# Side-chain edits in a minibinder against Endonuclease V

The target was bacterial Endonuclease V.

Target sequence: MKPLHAWNVGLEEAIQIQEALKNQIILKKTFPKVRTVGGGDAAYSKDGKLLFAAIVVLSFPEMETLDTATADGKTFFPYIPGLLSFREGPILIEAFQRLRSKPDVMIYDGQGLAHPRRMGLASHMGLWLDLPSIGCAKTPLLDGSVSPGPSRGSFEWIRRKGRKVGSVLRTKENVKPLFISPGHRIDFLTSNQLILESCKGFRFPEPLRKAHQLAERIAQVSNPAHRAGL

Starting binder sequence: NEKVIELLRKLIKAHFDGDKKKFLKAYKKLSKYAEENVKSENAVDDLIEFLEALLSEAGPNLTKNDAEIFIKLLERRLQ

All structures, and the effect of every edit, were inferred by computation rather than measured.

## Acidic residues of the third and fourth helices

The first trial, D46Q, left predicted affinity diminished versus the starting design. The binder's Asp46, in its third helix, had formed a salt bridge with target Arg117, and the variant could not be placed reliably on the target. Glutamine can hydrogen-bond but is neutral, so the charge probably mattered.

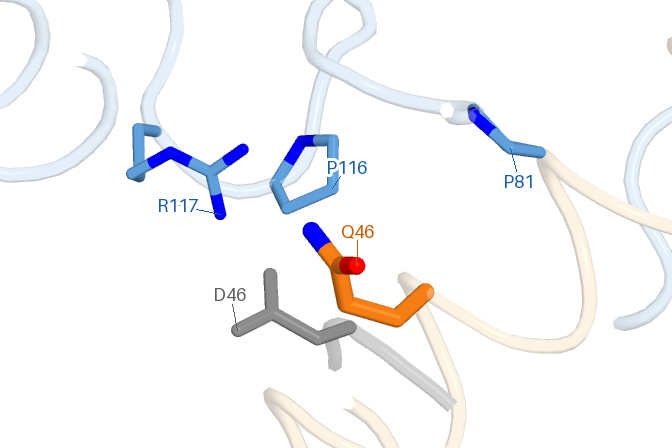
D46Q beside target Pro81, Pro116 and Arg117, with the old side chain gray, the new one orange and target residues blue. Dashes in these pictures mark polar contacts in a single prediction; the text counts only contacts that most of the models share.

Against the working design, still the starting sequence, E57D+D66I lost on predicted affinity. The binder's loop residue Glu57 had rested against target Lys138, while Asp66, in its fourth helix, had hydrogen-bonded to the backbone of target Tyr79. No dependable complex emerged. Aspartate has less reach and an isoleucine side chain cannot hydrogen-bond, so either edit could have been responsible.

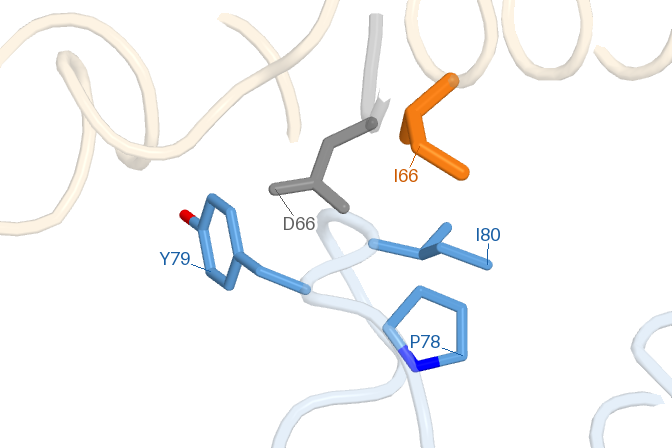
D66I with target Pro78, Tyr79 and Ile80.

If tested, D45F+S56Y was expected to come out behind the working design. Binder Asp45 had lain against target Pro116 and paired with Lys161, while binder Ser56 had only grazed target Thr139. The variant's placement was uncertain, and the lost charge could not be separated from the added bulk.

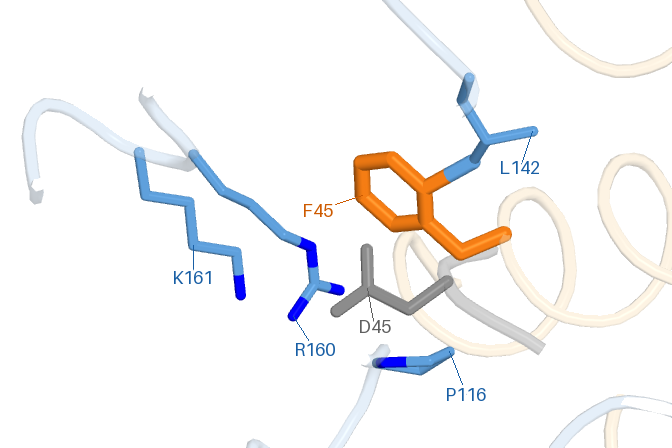
D45F among target Pro116, Leu142, Arg160 and Lys161.

## The flank facing target Leu142

Where L51S was made, predicted affinity climbed, and the variant became the working design. Leu51, in the binder's third helix, had made no lasting target contact, and serine merely brushed target Leu142. Its neighbour Glu52, however, now met target Leu141 and hydrogen-bonded to the Leu142 backbone. Binder Glu49 shifted from target Pro81 to Gly82, and binder Asp66 lost its hydrogen bond. The benefit seemed indirect, perhaps because a smaller side chain let the helix settle differently.

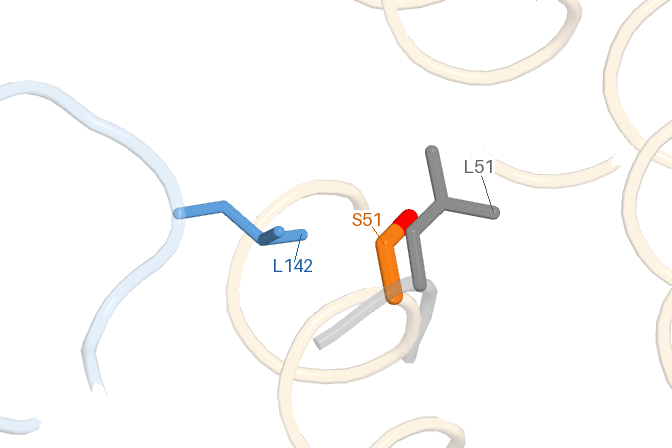
L51S near target Leu142.

With Y27M, computed affinity diminished versus the working design. Tyr27, in the binder's second helix, had leaned on target Leu142, and methionine gave no well-defined binding arrangement. A flexible chain may have been a poor substitute for a rigid ring against that leucine.

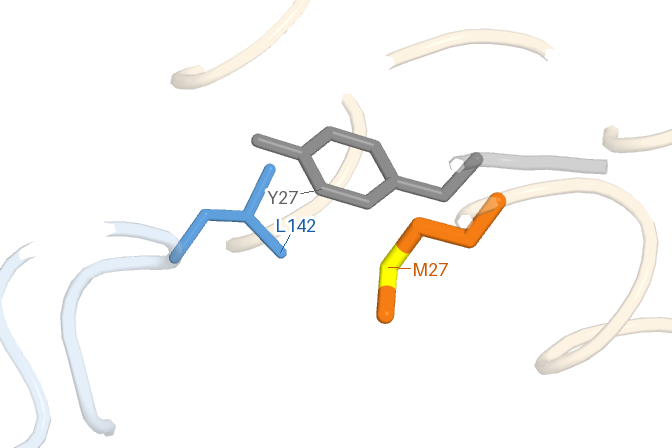
Y27M beside target Leu142.

## Around target Pro81 and Pro116

Against the working design, A53L+E57Q lost heavily on predicted affinity. Binder Ala53 had sat against target Pro81, and binder Glu57 had by then formed a salt bridge with target Lys138. The variant had no trustworthy placement. A poor fit for branched leucine, the loss of charge, or both could have explained it.

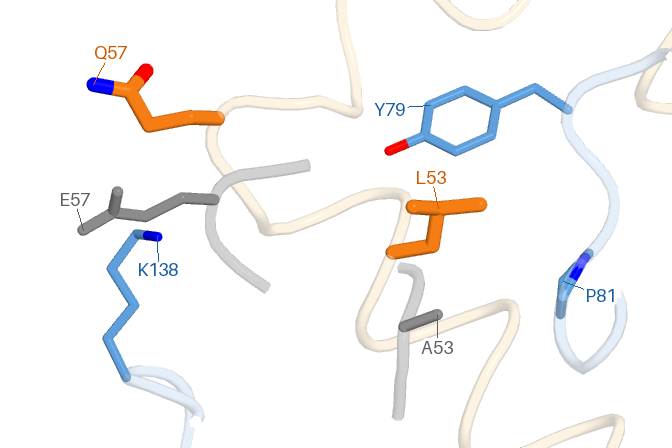
A53L+E57Q with target Tyr79, Pro81 and Lys138.

If tested, E49I+S56Y was expected to come out about level with the working design. Binder Glu49 had touched target Gly82 and Pro116, whereas isoleucine touched Pro81 and Pro116. Binder Tyr56 kept serine's contact with target Thr139 and added Pro140. Meanwhile, binder Tyr27 and Glu52 stopped packing against target Leu142, and the salt bridge to target Arg160 passed from Glu52 to Asp45. Gains and losses apparently cancelled, and neither edit was kept.

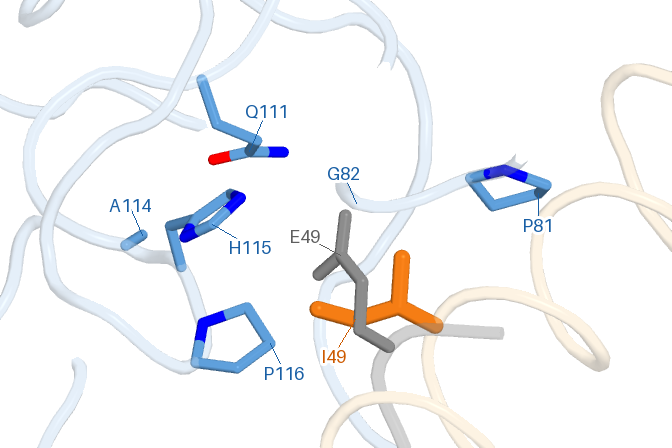
E49I among target Pro81, Gly82, His115 and Pro116.

Where D46P was made, modelled affinity slipped. The salt bridge to target Arg117 disappeared, and the binder adopted a different orientation, with its Pro46 against target Leu11, Ile15 and Ile80. Proline carries no charge and tends to disturb helices, and the new nonpolar contacts seemingly did not compensate.

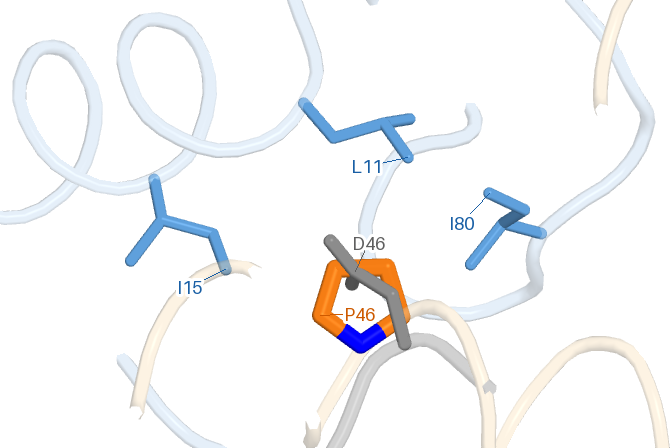
D46P with target Leu11, Ile15 and Ile80, the old binder superimposed on the new pose.

N42Y+I69W left predicted affinity greatly diminished versus the working design. Binder Asn42 had scarcely reached target Glu19, but binder Ile69 had nestled against target Leu11, Pro78 and Ile80. No reliable complex was found. Tryptophan may have been too large for that nonpolar patch, although the tyrosine could not be ruled out.

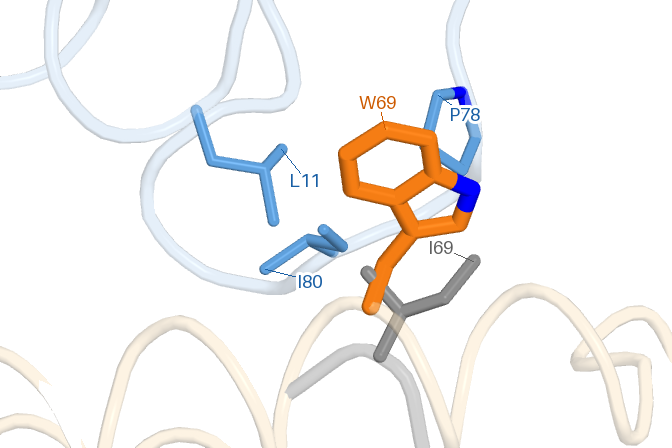
I69W beside target Leu11, Pro78 and Ile80.

Against the working design, E49Y won on predicted affinity by a wide margin and was carried forward with L51S. Binder Tyr49 preserved glutamate's contacts with target Gly82 and Pro116 and added Pro81, Gln111 and His115. Its ring probably filled the space between these target loops better than glutamate or isoleucine had. Elsewhere, binder Asn42 gained a hydrogen bond to target Arg117, though binder Glu52 lost its bond to the target backbone and binder Glu57 approached the like-charged target Asp109.

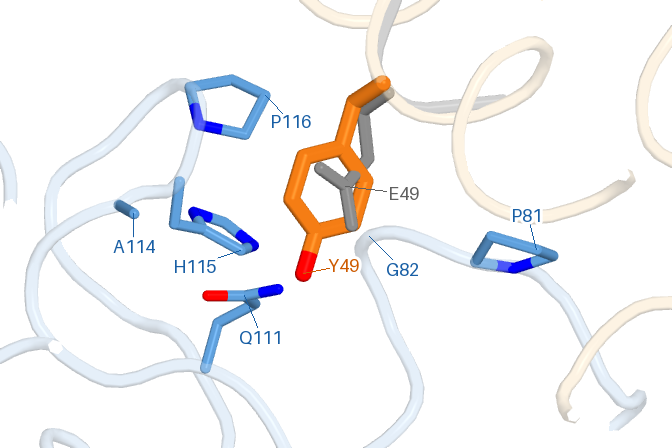
E49Y among target Pro81, Gly82, Gln111, His115 and Pro116.

If tested, A53Y+L55Y was expected to come out ahead of the working design, and both edits were kept. Where alanine had met only target Pro81, binder Tyr53 also lay against target Leu84 and Tyr79, hydrogen-bonding to the latter. Binder Tyr55 touched target Leu142, as leucine had. Binder Glu52 regained its backbone hydrogen bond, and Glu57 left target Asp109 and exchanged its salt bridge with target Lys138 for one with Arg203. The contacts pointed toward Tyr53, but neither edit was tried alone.

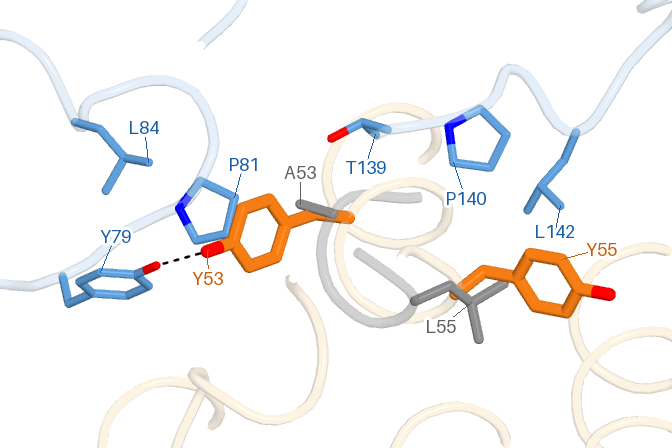
A53Y+L55Y with target Tyr79, Pro81, Leu84 and Leu142.

## The rim and the centre

Where E35K+A58K was made, predicted affinity was roughly preserved, and the working design stayed unchanged. In the binder's second helix, Lys35 turned a like-charge approach to target Asp143 into a salt bridge. Binder Ala58 had lacked a steady partner, while lysine paired with target Asp109 but sat near positive Lys138. Exposed salt bridges often yield little because water competes for the charges, which may have applied here.

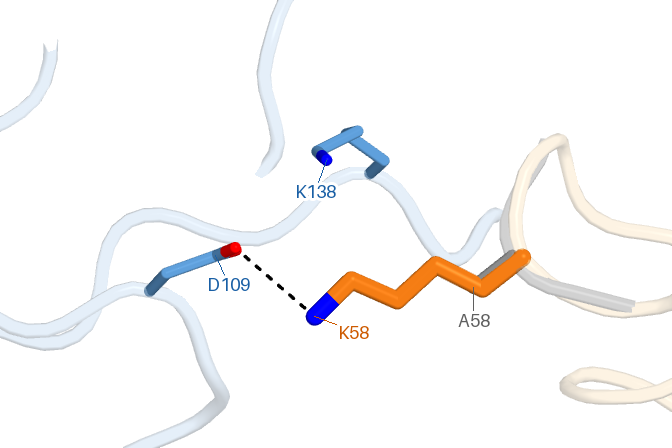
A58K with target Asp109 and Lys138.

With Y49W+N61I, computed affinity diminished versus the working design. Binder Trp49 retained target His115 and Pro116 but traded Pro81, Gly82 and Gln111 for Ala114, Leu141 and Arg160. Binder Tyr53 also lost its hold on target Tyr79, which binder position 61 only skimmed before and after. The larger ring seemed the likelier cause, though the pairing left this unproven.

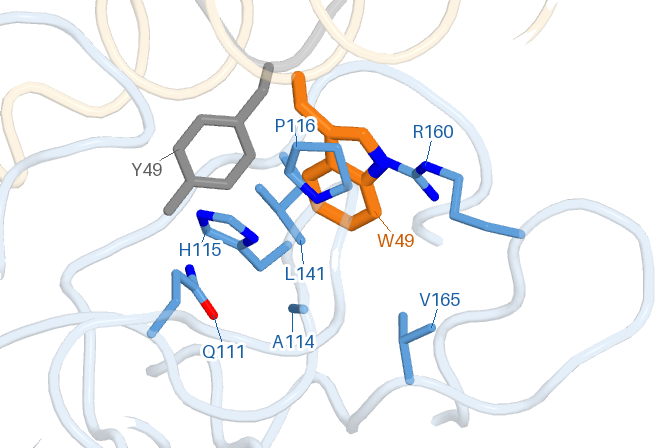
Y49W among target Gln111, Ala114, His115, Pro116, Leu141 and Arg160.

Against the working design, a repeat of D46P lost heavily on predicted affinity. Binder Asp46 had been touching target Pro116 as well as pairing with Arg117, and this time no credible alternative orientation appeared. As with both earlier replacements, the result suggested that the negative charge was important.

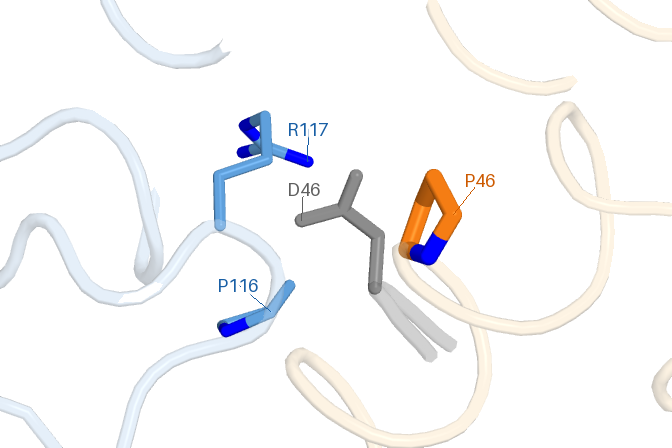
D46P beside target Pro116 and Arg117, the variant superimposed on the earlier design's pose.

If tested, E35K+L74M was expected to finish about level with the working design. Binder Lys35 again paired with target Asp143, while position 74, in the binder's fourth helix, made no consistent target contact as either leucine or methionine. Binder Phe70 gained contact with target Ile80, without evident benefit. Neither edit was carried forward.

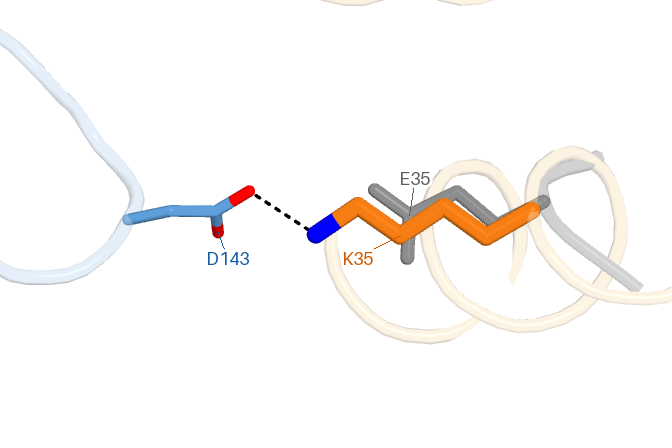
E35K beside target Asp143.

Where L74M was made alone, modelled affinity was essentially preserved, and the edit was not kept. Binder Met74 still had no stable partner on the target, and the contact between binder Phe70 and target Ile80 reappeared. Comparison with the previous trial implied that E35K had also contributed little.

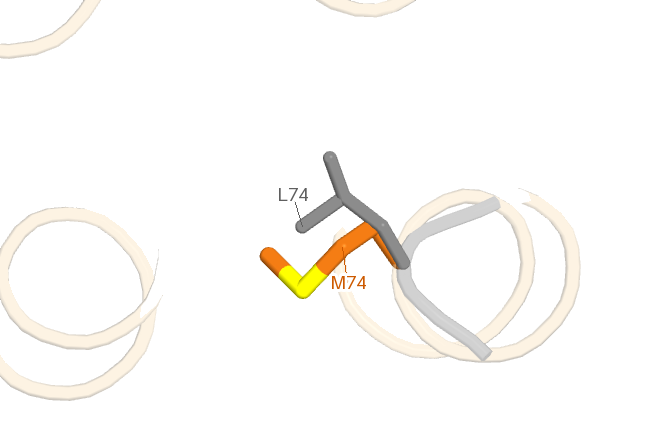
L74M, with no target residue near enough to be drawn.

Y49K left predicted affinity sharply diminished versus the working design. Binder Tyr49 had spanned the target's Pro81 and Pro116 loops, and with lysine the complex could not be modelled with confidence. Lysine lacks a broad ring, and its charge may have been unwelcome near target Arg117.

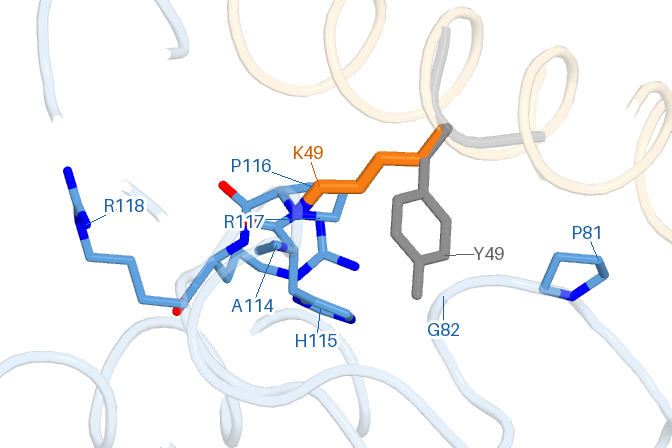
Y49K with target Pro81, His115, Pro116 and Arg117, the variant superimposed on the earlier design's pose.

## The whole interface

The best design of the series carried E49Y+L51S+A53Y+L55Y. It ranked far above the start in predicted affinity, and its interface was modelled with confidence.

Final binder sequence: NEKVIELLRKLIKAHFDGDKKKFLKAYKKLSKYAEENVKSENAVDDLIYFSEYLYSEAGPNLTKNDAEIFIKLLERRLQ

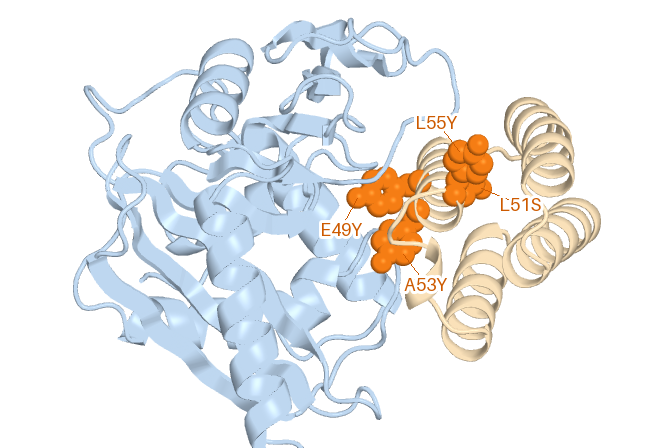
The final complex, with the target pale blue, the binder pale orange and side chains that differ from the start as orange spheres.

The predictions favored a binder whose third helix laid aromatic rings against the target's loops. The clearest preference was for tyrosine at binder position 49, between target Pro81 and Pro116. Tyrosines at 53 and 55, facing target Tyr79 and Leu142 respectively, were favored as a pair. In the binder, tyrosine was also preferred to methionine at 27, and serine to leucine at 51.

Around these residues, the predictions favored keeping binder Asp46 opposite target Arg117. Paired edits gave weaker support for keeping the binder's acidic Asp45, Glu57 and Asp66 and its nonpolar Ile69. They argued against glutamine or proline at 46, lysine at 49 and, less certainly, tryptophan at 49 or 69. Extra salt bridges from binder positions 35 and 58 brought no clear predicted gain.